User: A tryptophan on a strand marks this site on coenzyme PQQ synthesis protein D (PqqD). What does a nanobody need to fit around it?

Target: MTVKLRKGIAVTTTEYGGVLLDEKDGSYWQLNDTSIIVVETLAAGQTPEAAVERIVAEFDVERAEAEADVAQLTQQLVEAKILRP

Starting nanobody: EVQLVESGGGLVQPGGSLRLSCAASGRTFSISIMAWYRQAPGKGRELVAGIIINIGTGYADSVKGRFTISRDNAKNTLYLQMNSLRPEDTAVYYCAAIDYSDDSLDPSNEDNYAYWGQGTLVTVSS

Predicted structure:
Amino acid sequence: MTVKLRKGIAVTTTEYGGVLLDEKDGSYWQLNDTSIIVVETLAAGQTPEAAVERIVAEFDVERAEAEADVAQLTQQLVEAKILRP
Amino acid sequence: EVQLVESGGGLVQPGGSLRLSCAASGRTFSISIMAWYRQAPGKGRELVAGIIINIGTGYADSVKGRFTISRDNAKNTLYLQMNSLRPEDTAVYYCAAIDYSDDSLDPSNEDNYAYWGQGTLVTVSS
Repeated sequence: MTVKLRKGIAVTTTEYGGVLLDEKDGSYWQLNDTSIIVVETLAAGQTPEAAVERIVAEFDVERAEAEADVAQLTQQLVEAKILRP
Repeated sequence: EVQLVESGGGLVQPGGSLRLSCAASGRTFSISIMAWYRQAPGKGRELVAGIIINIGTGYADSVKGRFTISRDNAKNTLYLQMNSLRPEDTAVYYCAAIDYSDDSLDPSNEDNYAYWGQGTLVTVSS
């Protein structure tokens, strides 16, 4: 199952890090380093497992911990309708 | 229904630190955005900091670099770490939450927040 960003929501990387942007009202949120990877990966139509691979490649974390964190964040993003099937 | 209860306010000298807590109870797992607002005497209420889920944050310019918002979803608790406090930070601080919203992610729009705490007073004075 793939997901995509809700229409009007964008994710991008700036000189200050990852940003989640609501294009409707111009508001934005500074994302942490691991969250930007998850959001960008899923928004590009890739799987949660692809996000896990990127996280374990770049950070000193156990794979099982990364898997749990990615699964939880994905669920939270879908429930908040930031991501949609 | 969600109830929000702030704590941690008090009297502190300029340059000092305080950590505010906001305990959330009730139907808390649908909350996507939480925020700290403050209202100084004779002033309107203003956004201090917001957090989306526990992954994205935004701050008022006046507190950037000094205040840190965080959220512990397991404990249903929102925090505000306030460092390098100034007399201008004197205010009643309110915890607020949006009960899931499809329309806007704007943390600065007070009308979007369905739940508010009673407030906790922070006084920064010698």

Model: That is target W29. The nanobody's CDR loops gather around it, with CDR2 also reaching the neighboring helices. All structures here are models, and every verdict on binding is computed, not measured. Numbering is sequential along each chain, not by an antibody scheme. Each mutant is compared with the parent, the best design so far.

User: In CDR2, I51 grazes target W29, and I53 rests on helix residues Q76 and L77. How does I51W with I53L fare?

Model: It ranks far lower, and the prediction cannot place it reliably. Tryptophan may be too bulky at the base of the loop, but the two edits are not separated.

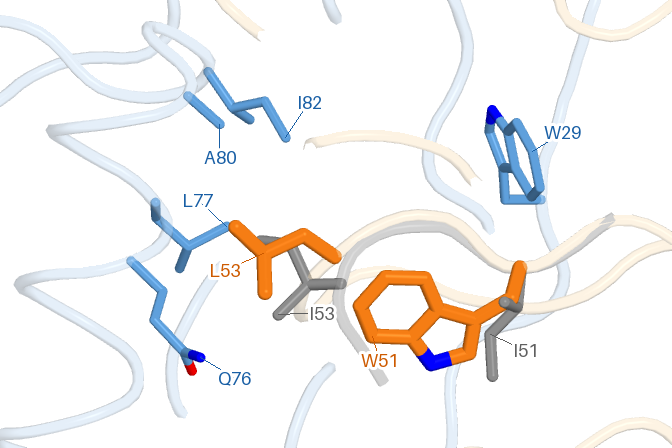
I51W and I53L are overlaid on the parent's pose near target W29, Q76 and L77, with old side chains gray, new ones orange and target residues blue. Dashes in these pictures mark polar contacts in a single prediction; some don't hold up in repeat predictions, and the text doesn't count them.

User: Binder I52 touches target W29 and I82, while G58 only brushes W29. What about I52T with G58Y?

Model: This mutant also ranks far lower, with no dependable pose. Threonine offers less hydrophobic surface and tyrosine needs much more room than glycine, so either could be responsible.

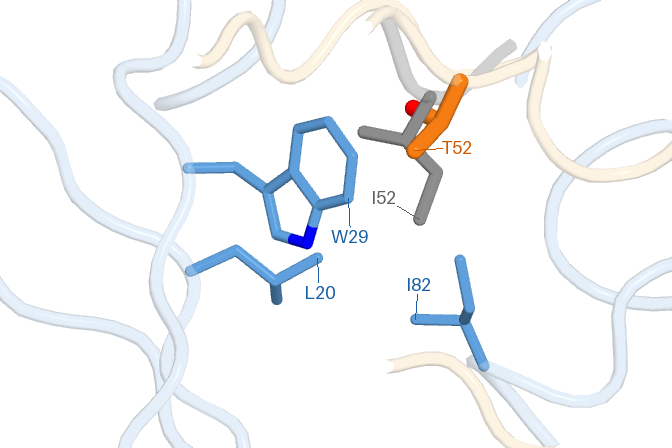
I52T is overlaid on the parent's pose beside target L20, W29 and I82.

User: In CDR3, P107 lies against target W29. What does P107I do?

Model: The rank is far lower and the placement uncertain. Proline probably helps shape the loop while presenting a compact ring to the tryptophan, which beta-branched isoleucine would imitate poorly.

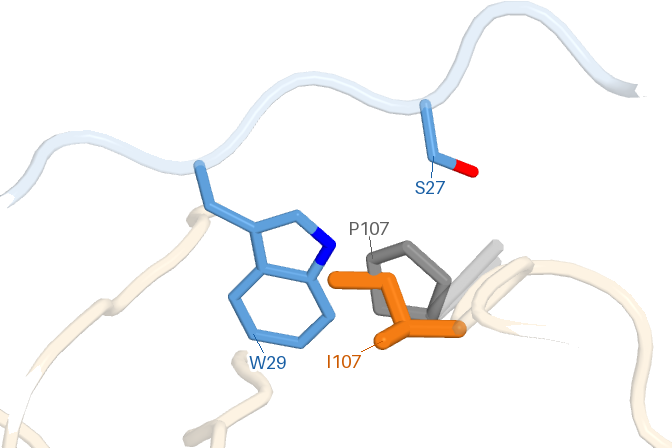
P107I appears with target S27 and W29.

User: Back at binder I52, against target W29 and I82, how does I52L compare?

Model: It ranks higher and becomes the parent. Leucine touches the same residues, but contacts shift elsewhere. Binder N54 and D103 gain backbone hydrogen bonds to target N32 and R6, respectively, while binder Y100 leaves target A80 and binder L105 loses its backbone bond to target D22. Leucine is similarly hydrophobic but branches farther from the backbone, which may let the loops settle more comfortably.

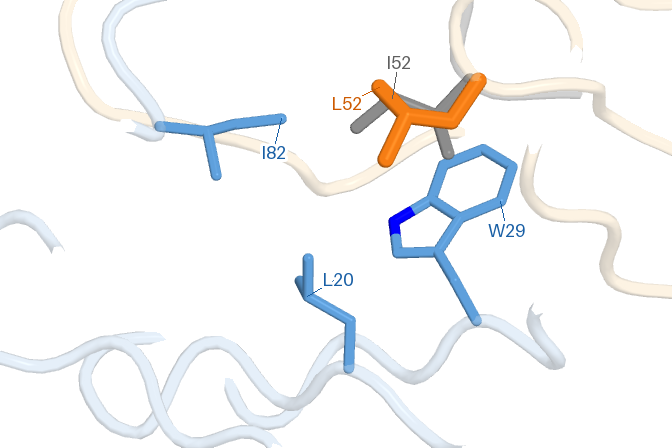
I52L is shown among target L20, W29 and I82.

User: CDR3's L105 now contacts target D22 and I82, with backbone hydrogen bonds to S27 and W29. What happens with L105Y?

Model: The mutant ranks lower. Tyrosine reaches target R6 and I9, hydrogen-bonds to the backbone of A80 and adds a backbone bond to D22, while binder D103 loses its bond to target R6. The contacts do not clearly explain the drop, though fitting in a larger, more polar side chain may carry a cost.

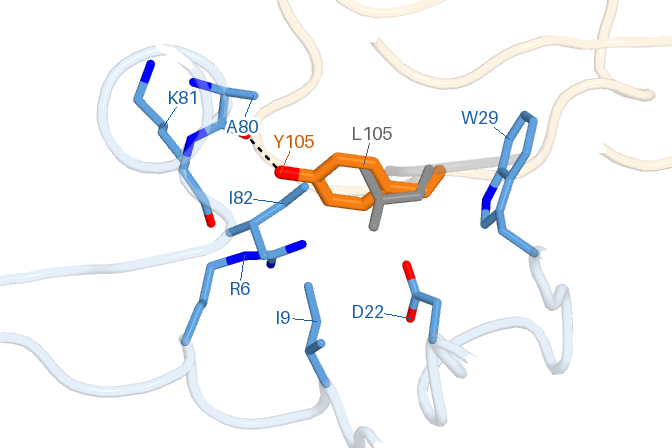
L105Y is shown with target R6, I9, D22, A80 and I82.

User: G56 in CDR2 skims target strand residues W29, Q30 and L31. And G56A?

Model: Lower than the parent, even though alanine makes closer contact with target W29 and L31. Glycine may allow a backbone shape, or a close approach to the strand, that even a methyl group disturbs.

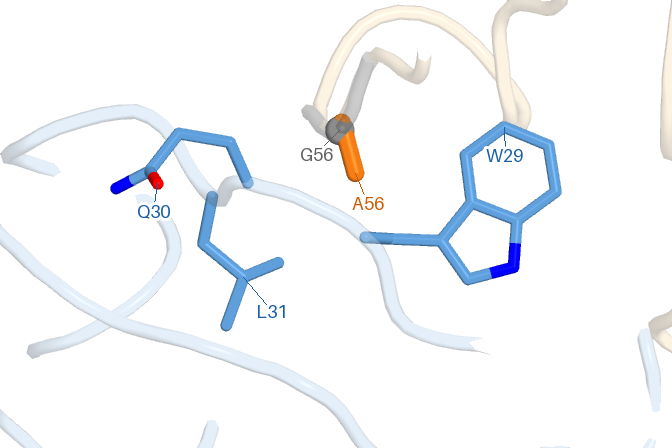
G56A sits beside target W29, Q30 and L31.

User: Binder I53 leans on target Q76 and L77, and G58 hardly reaches W29. Where does I53R with G58A land?

Model: It ranks higher, and both edits carry forward. Arginine stays against target Q76 and forms a salt bridge with E79, while alanine meets W29. Binder N54 gains packing and a backbone bond with target Q76. Binder I55 trades packing against target L31 and S35 for a backbone bond to S35, and binder L52 leaves target I82. Charge pairing and better cover of the tryptophan are both plausible gains, but neither edit is tested alone.

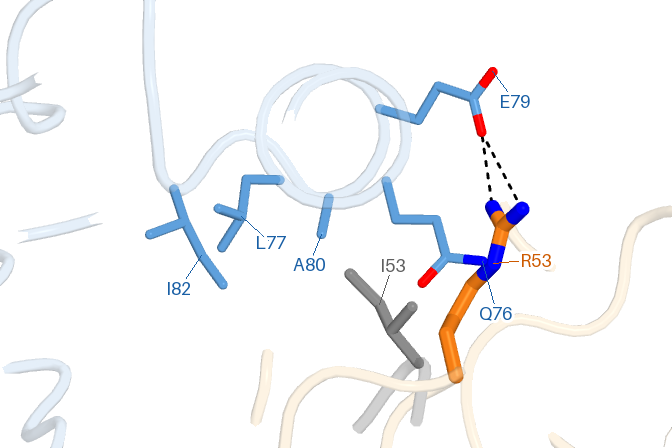
I53R is shown with target Q76, L77 and E79.

User: Binder I55 now nestles against target Q76 and L77, with backbone hydrogen bonds to N32 and S35. How about I55W?

Model: That ranks far lower. Tryptophan contacts target L31, S35, L73 and L77, keeps the N32 bond and hydrogen-bonds to Q76. However, neighboring binder N54 loses its backbone bonds to target N32 and Q76, along with its packing on Q76. The large ring seems to fit at its neighbor's expense.

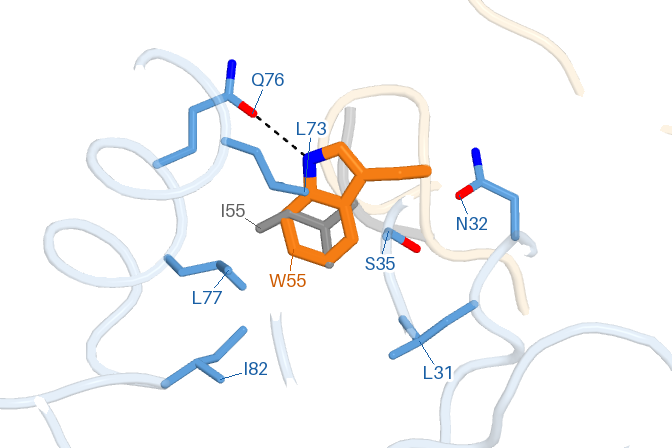
I55W appears among target L31, S35, L73, Q76 and L77.

User: And I55T, at that same spot by target Q76 and L77?

Model: Far lower too, this time without a trustworthy pose. Threonine keeps the branching but is smaller and polar. Taken with tryptophan, this suggests a need for a hydrophobic side chain of a particular size and shape.

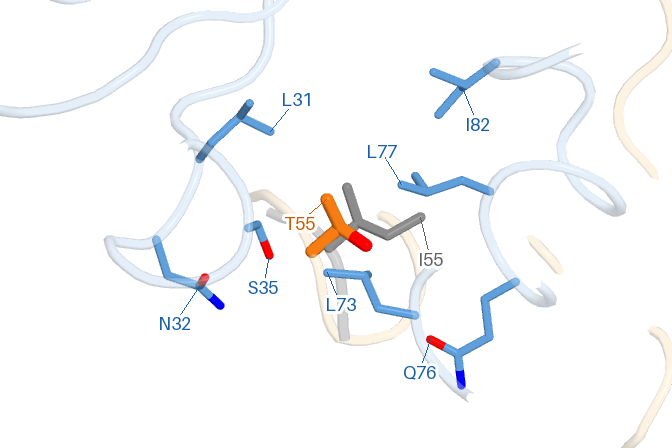
I55T is shown near target N32, S35, Q76 and L77.

User: Binder N54 lies on target Q76, hydrogen-bonds to Q72 and has backbone bonds to N32 and Q76. Binder L105 touches target I82 and has a backbone bond to W29. What of N54G with L105F?

Model: The pair ranks far lower. Glycine keeps the backbone bonds but gives up the Q72 bond and Q76 packing. Phenylalanine adds contact with target I9, L20 and D22. Losing the asparagine side chain may hurt, as may an aromatic ring at 105, which would agree with L105Y.

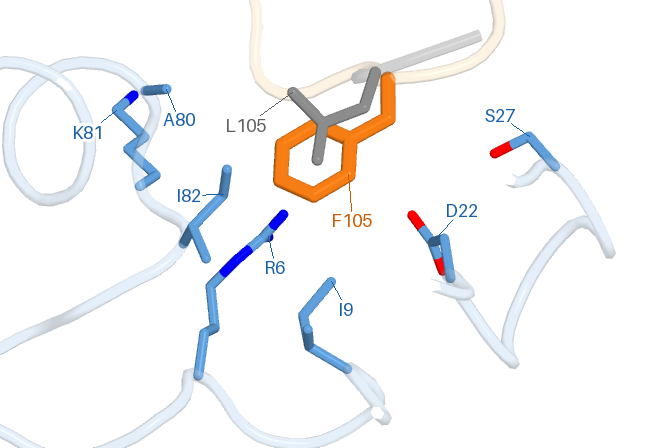
L105F is shown with target I9, D22 and I82.

User: Binder G56 lightly touches the target strand from W29 to N32. How does G56L do?

Model: It ranks far lower, and no reliable complex emerges. Leucine costs more than alanine does, as expected if there is little room against the strand.

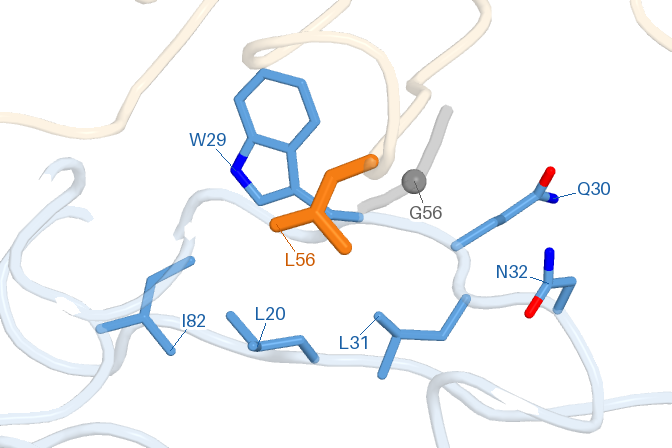
G56L appears beside target W29, Q30, L31 and N32.

User: In CDR1, binder S32 has no consistent contact with the target. What does S32L bring?

Model: A higher rank, making this mutant the new parent. Leucine reaches A80 on the target helix. Alanine's methyl group is a natural hydrophobic partner, so the edit probably extends the interface without sacrificing an existing contact.

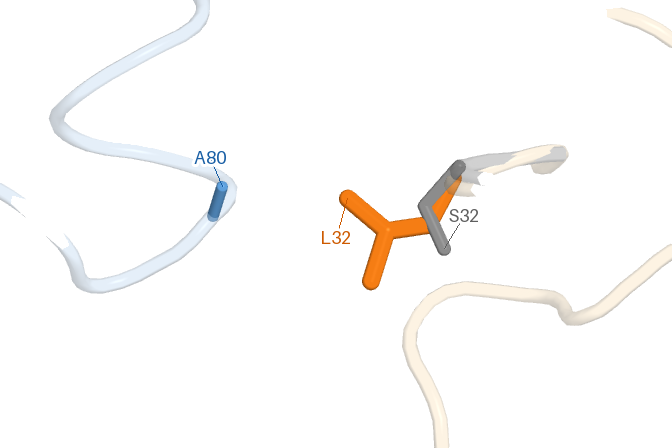
S32L is shown with target A80.

User: Binder G56 still skims the strand, and S104 in CDR3 hydrogen-bonds to target D25. What about G56K with S104T?

Model: This one ranks far lower, with its position on the target unresolved. The other edits at 56 make lysine the likelier cause, though threonine could contribute.

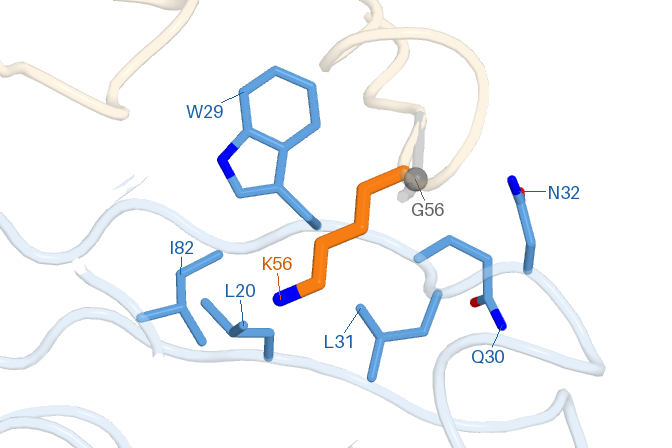
G56K is overlaid on the parent's pose near target W29, Q30, L31 and N32.

User: G50, at the start of CDR2, makes only glancing contact with target W29. How does G50F compare?

Model: It ranks far lower and has no convincing pose. A phenyl ring may crowd the binder residues already surrounding the tryptophan. Light contact at a glycine need not mean there is space to fill.

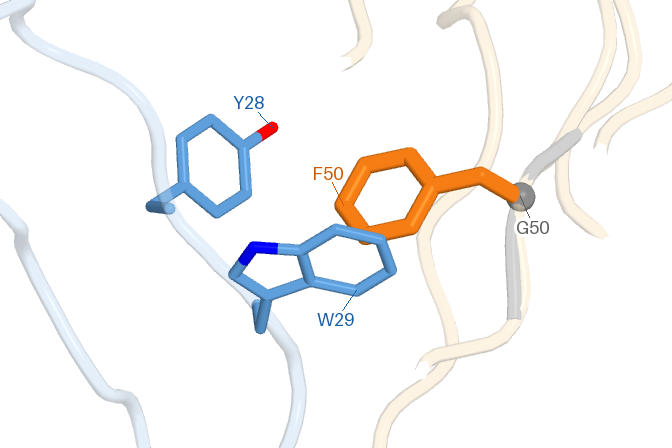
G50F is overlaid on the parent's pose beside target Y28 and W29.

User: Binder D106 touches target S27 and D25, putting like charges close together, and binder P107 rests on W29. What happens with D106F and P107L?

Model: Together they rank lower. Phenylalanine makes a backbone bond to target D25, and leucine still contacts W29. Binder L105 shifts its backbone bond from target W29 to D22, which it also packs against, and binder D103 regains its bond to target R6. Losing proline may outweigh any relief of repulsion, in line with P107I, but neither edit is isolated here.

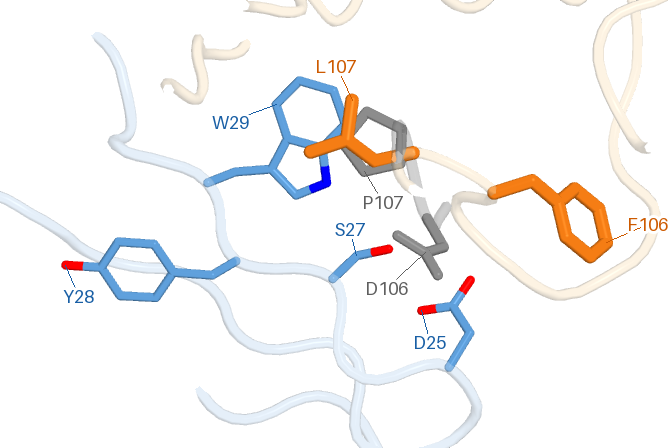
D106F and P107L are shown with target D25, S27 and W29.

User: Binder L52 sits on target W29, while I55 meets Q76 and L77 and has backbone bonds to N32 and S35. And L52M with I55M?

Model: The mutant ranks far lower. M52 touches target W29 and I82. M55 keeps the N32 bond and lies against target S35, L73, Q76 and L77. As with I55W, binder N54 loses its packing and backbone bond with target Q76, so a longer side chain at 55 may displace it. The share due to L52M is unknown.

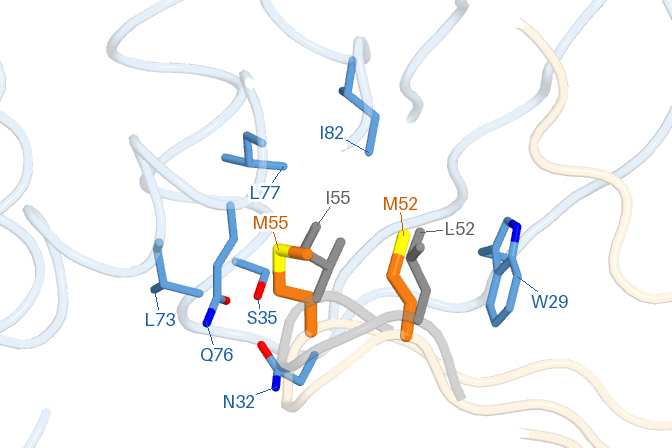
L52M and I55M appear with target W29, S35, L73, Q76, L77 and I82.

User: Which design ranks highest overall?

Model: The one carrying S32L, I52L, I53R and G58A. It ranks far higher than the start, and its interface is predicted with confidence.

Final nanobody: EVQLVESGGGLVQPGGSLRLSCAASGRTFSILIMAWYRQAPGKGRELVAGILRNIGTAYADSVKGRFTISRDNAKNTLYLQMNSLRPEDTAVYYCAAIDYSDDSLDPSNEDNYAYWGQGTLVTVSS

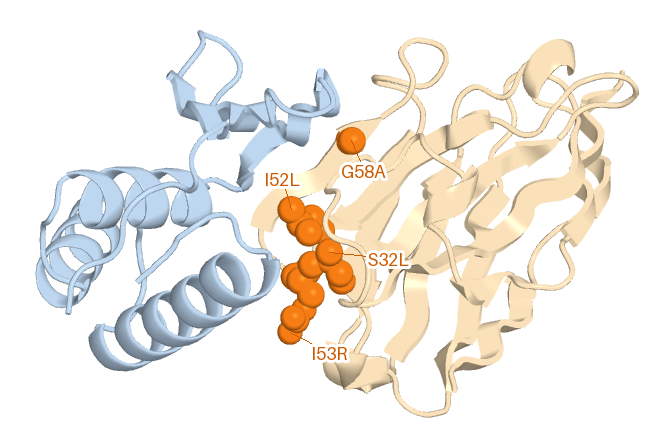
The whole final complex shows the target in pale blue and the binder in pale orange, with the S32L, I52L, I53R and G58A side chains as orange spheres.

User: So what does this target want from a binder?

Model: The predictions favor compact nonpolar side chains around target W29, supplied by binder I33, L52, A58 and P107, with leucine preferred over isoleucine at 52. Along the same strand, binder I55 and T57 pair backbone to backbone with target N32 and Q30, and glycine is favored between them at 56.

On the target helix, the favored design sets binder L32 against A80, I55 against Q76 and L77, and polar N54 against Q72 and Q76. Positively charged R53 pairs with target E79, though its benefit is seen only together with A58. In CDR3, Y100 and S104 hydrogen-bond to target E79 and D25, while L105 covers target I82.

The predictions argue against bulk at binder 50, added side chains at 56, polar or oversized residues at 55, aromatic rings at 105 and replacing proline at 107. Extra contacts alone do not raise the rank, particularly when a neighbor loses its hydrogen bonds along the way.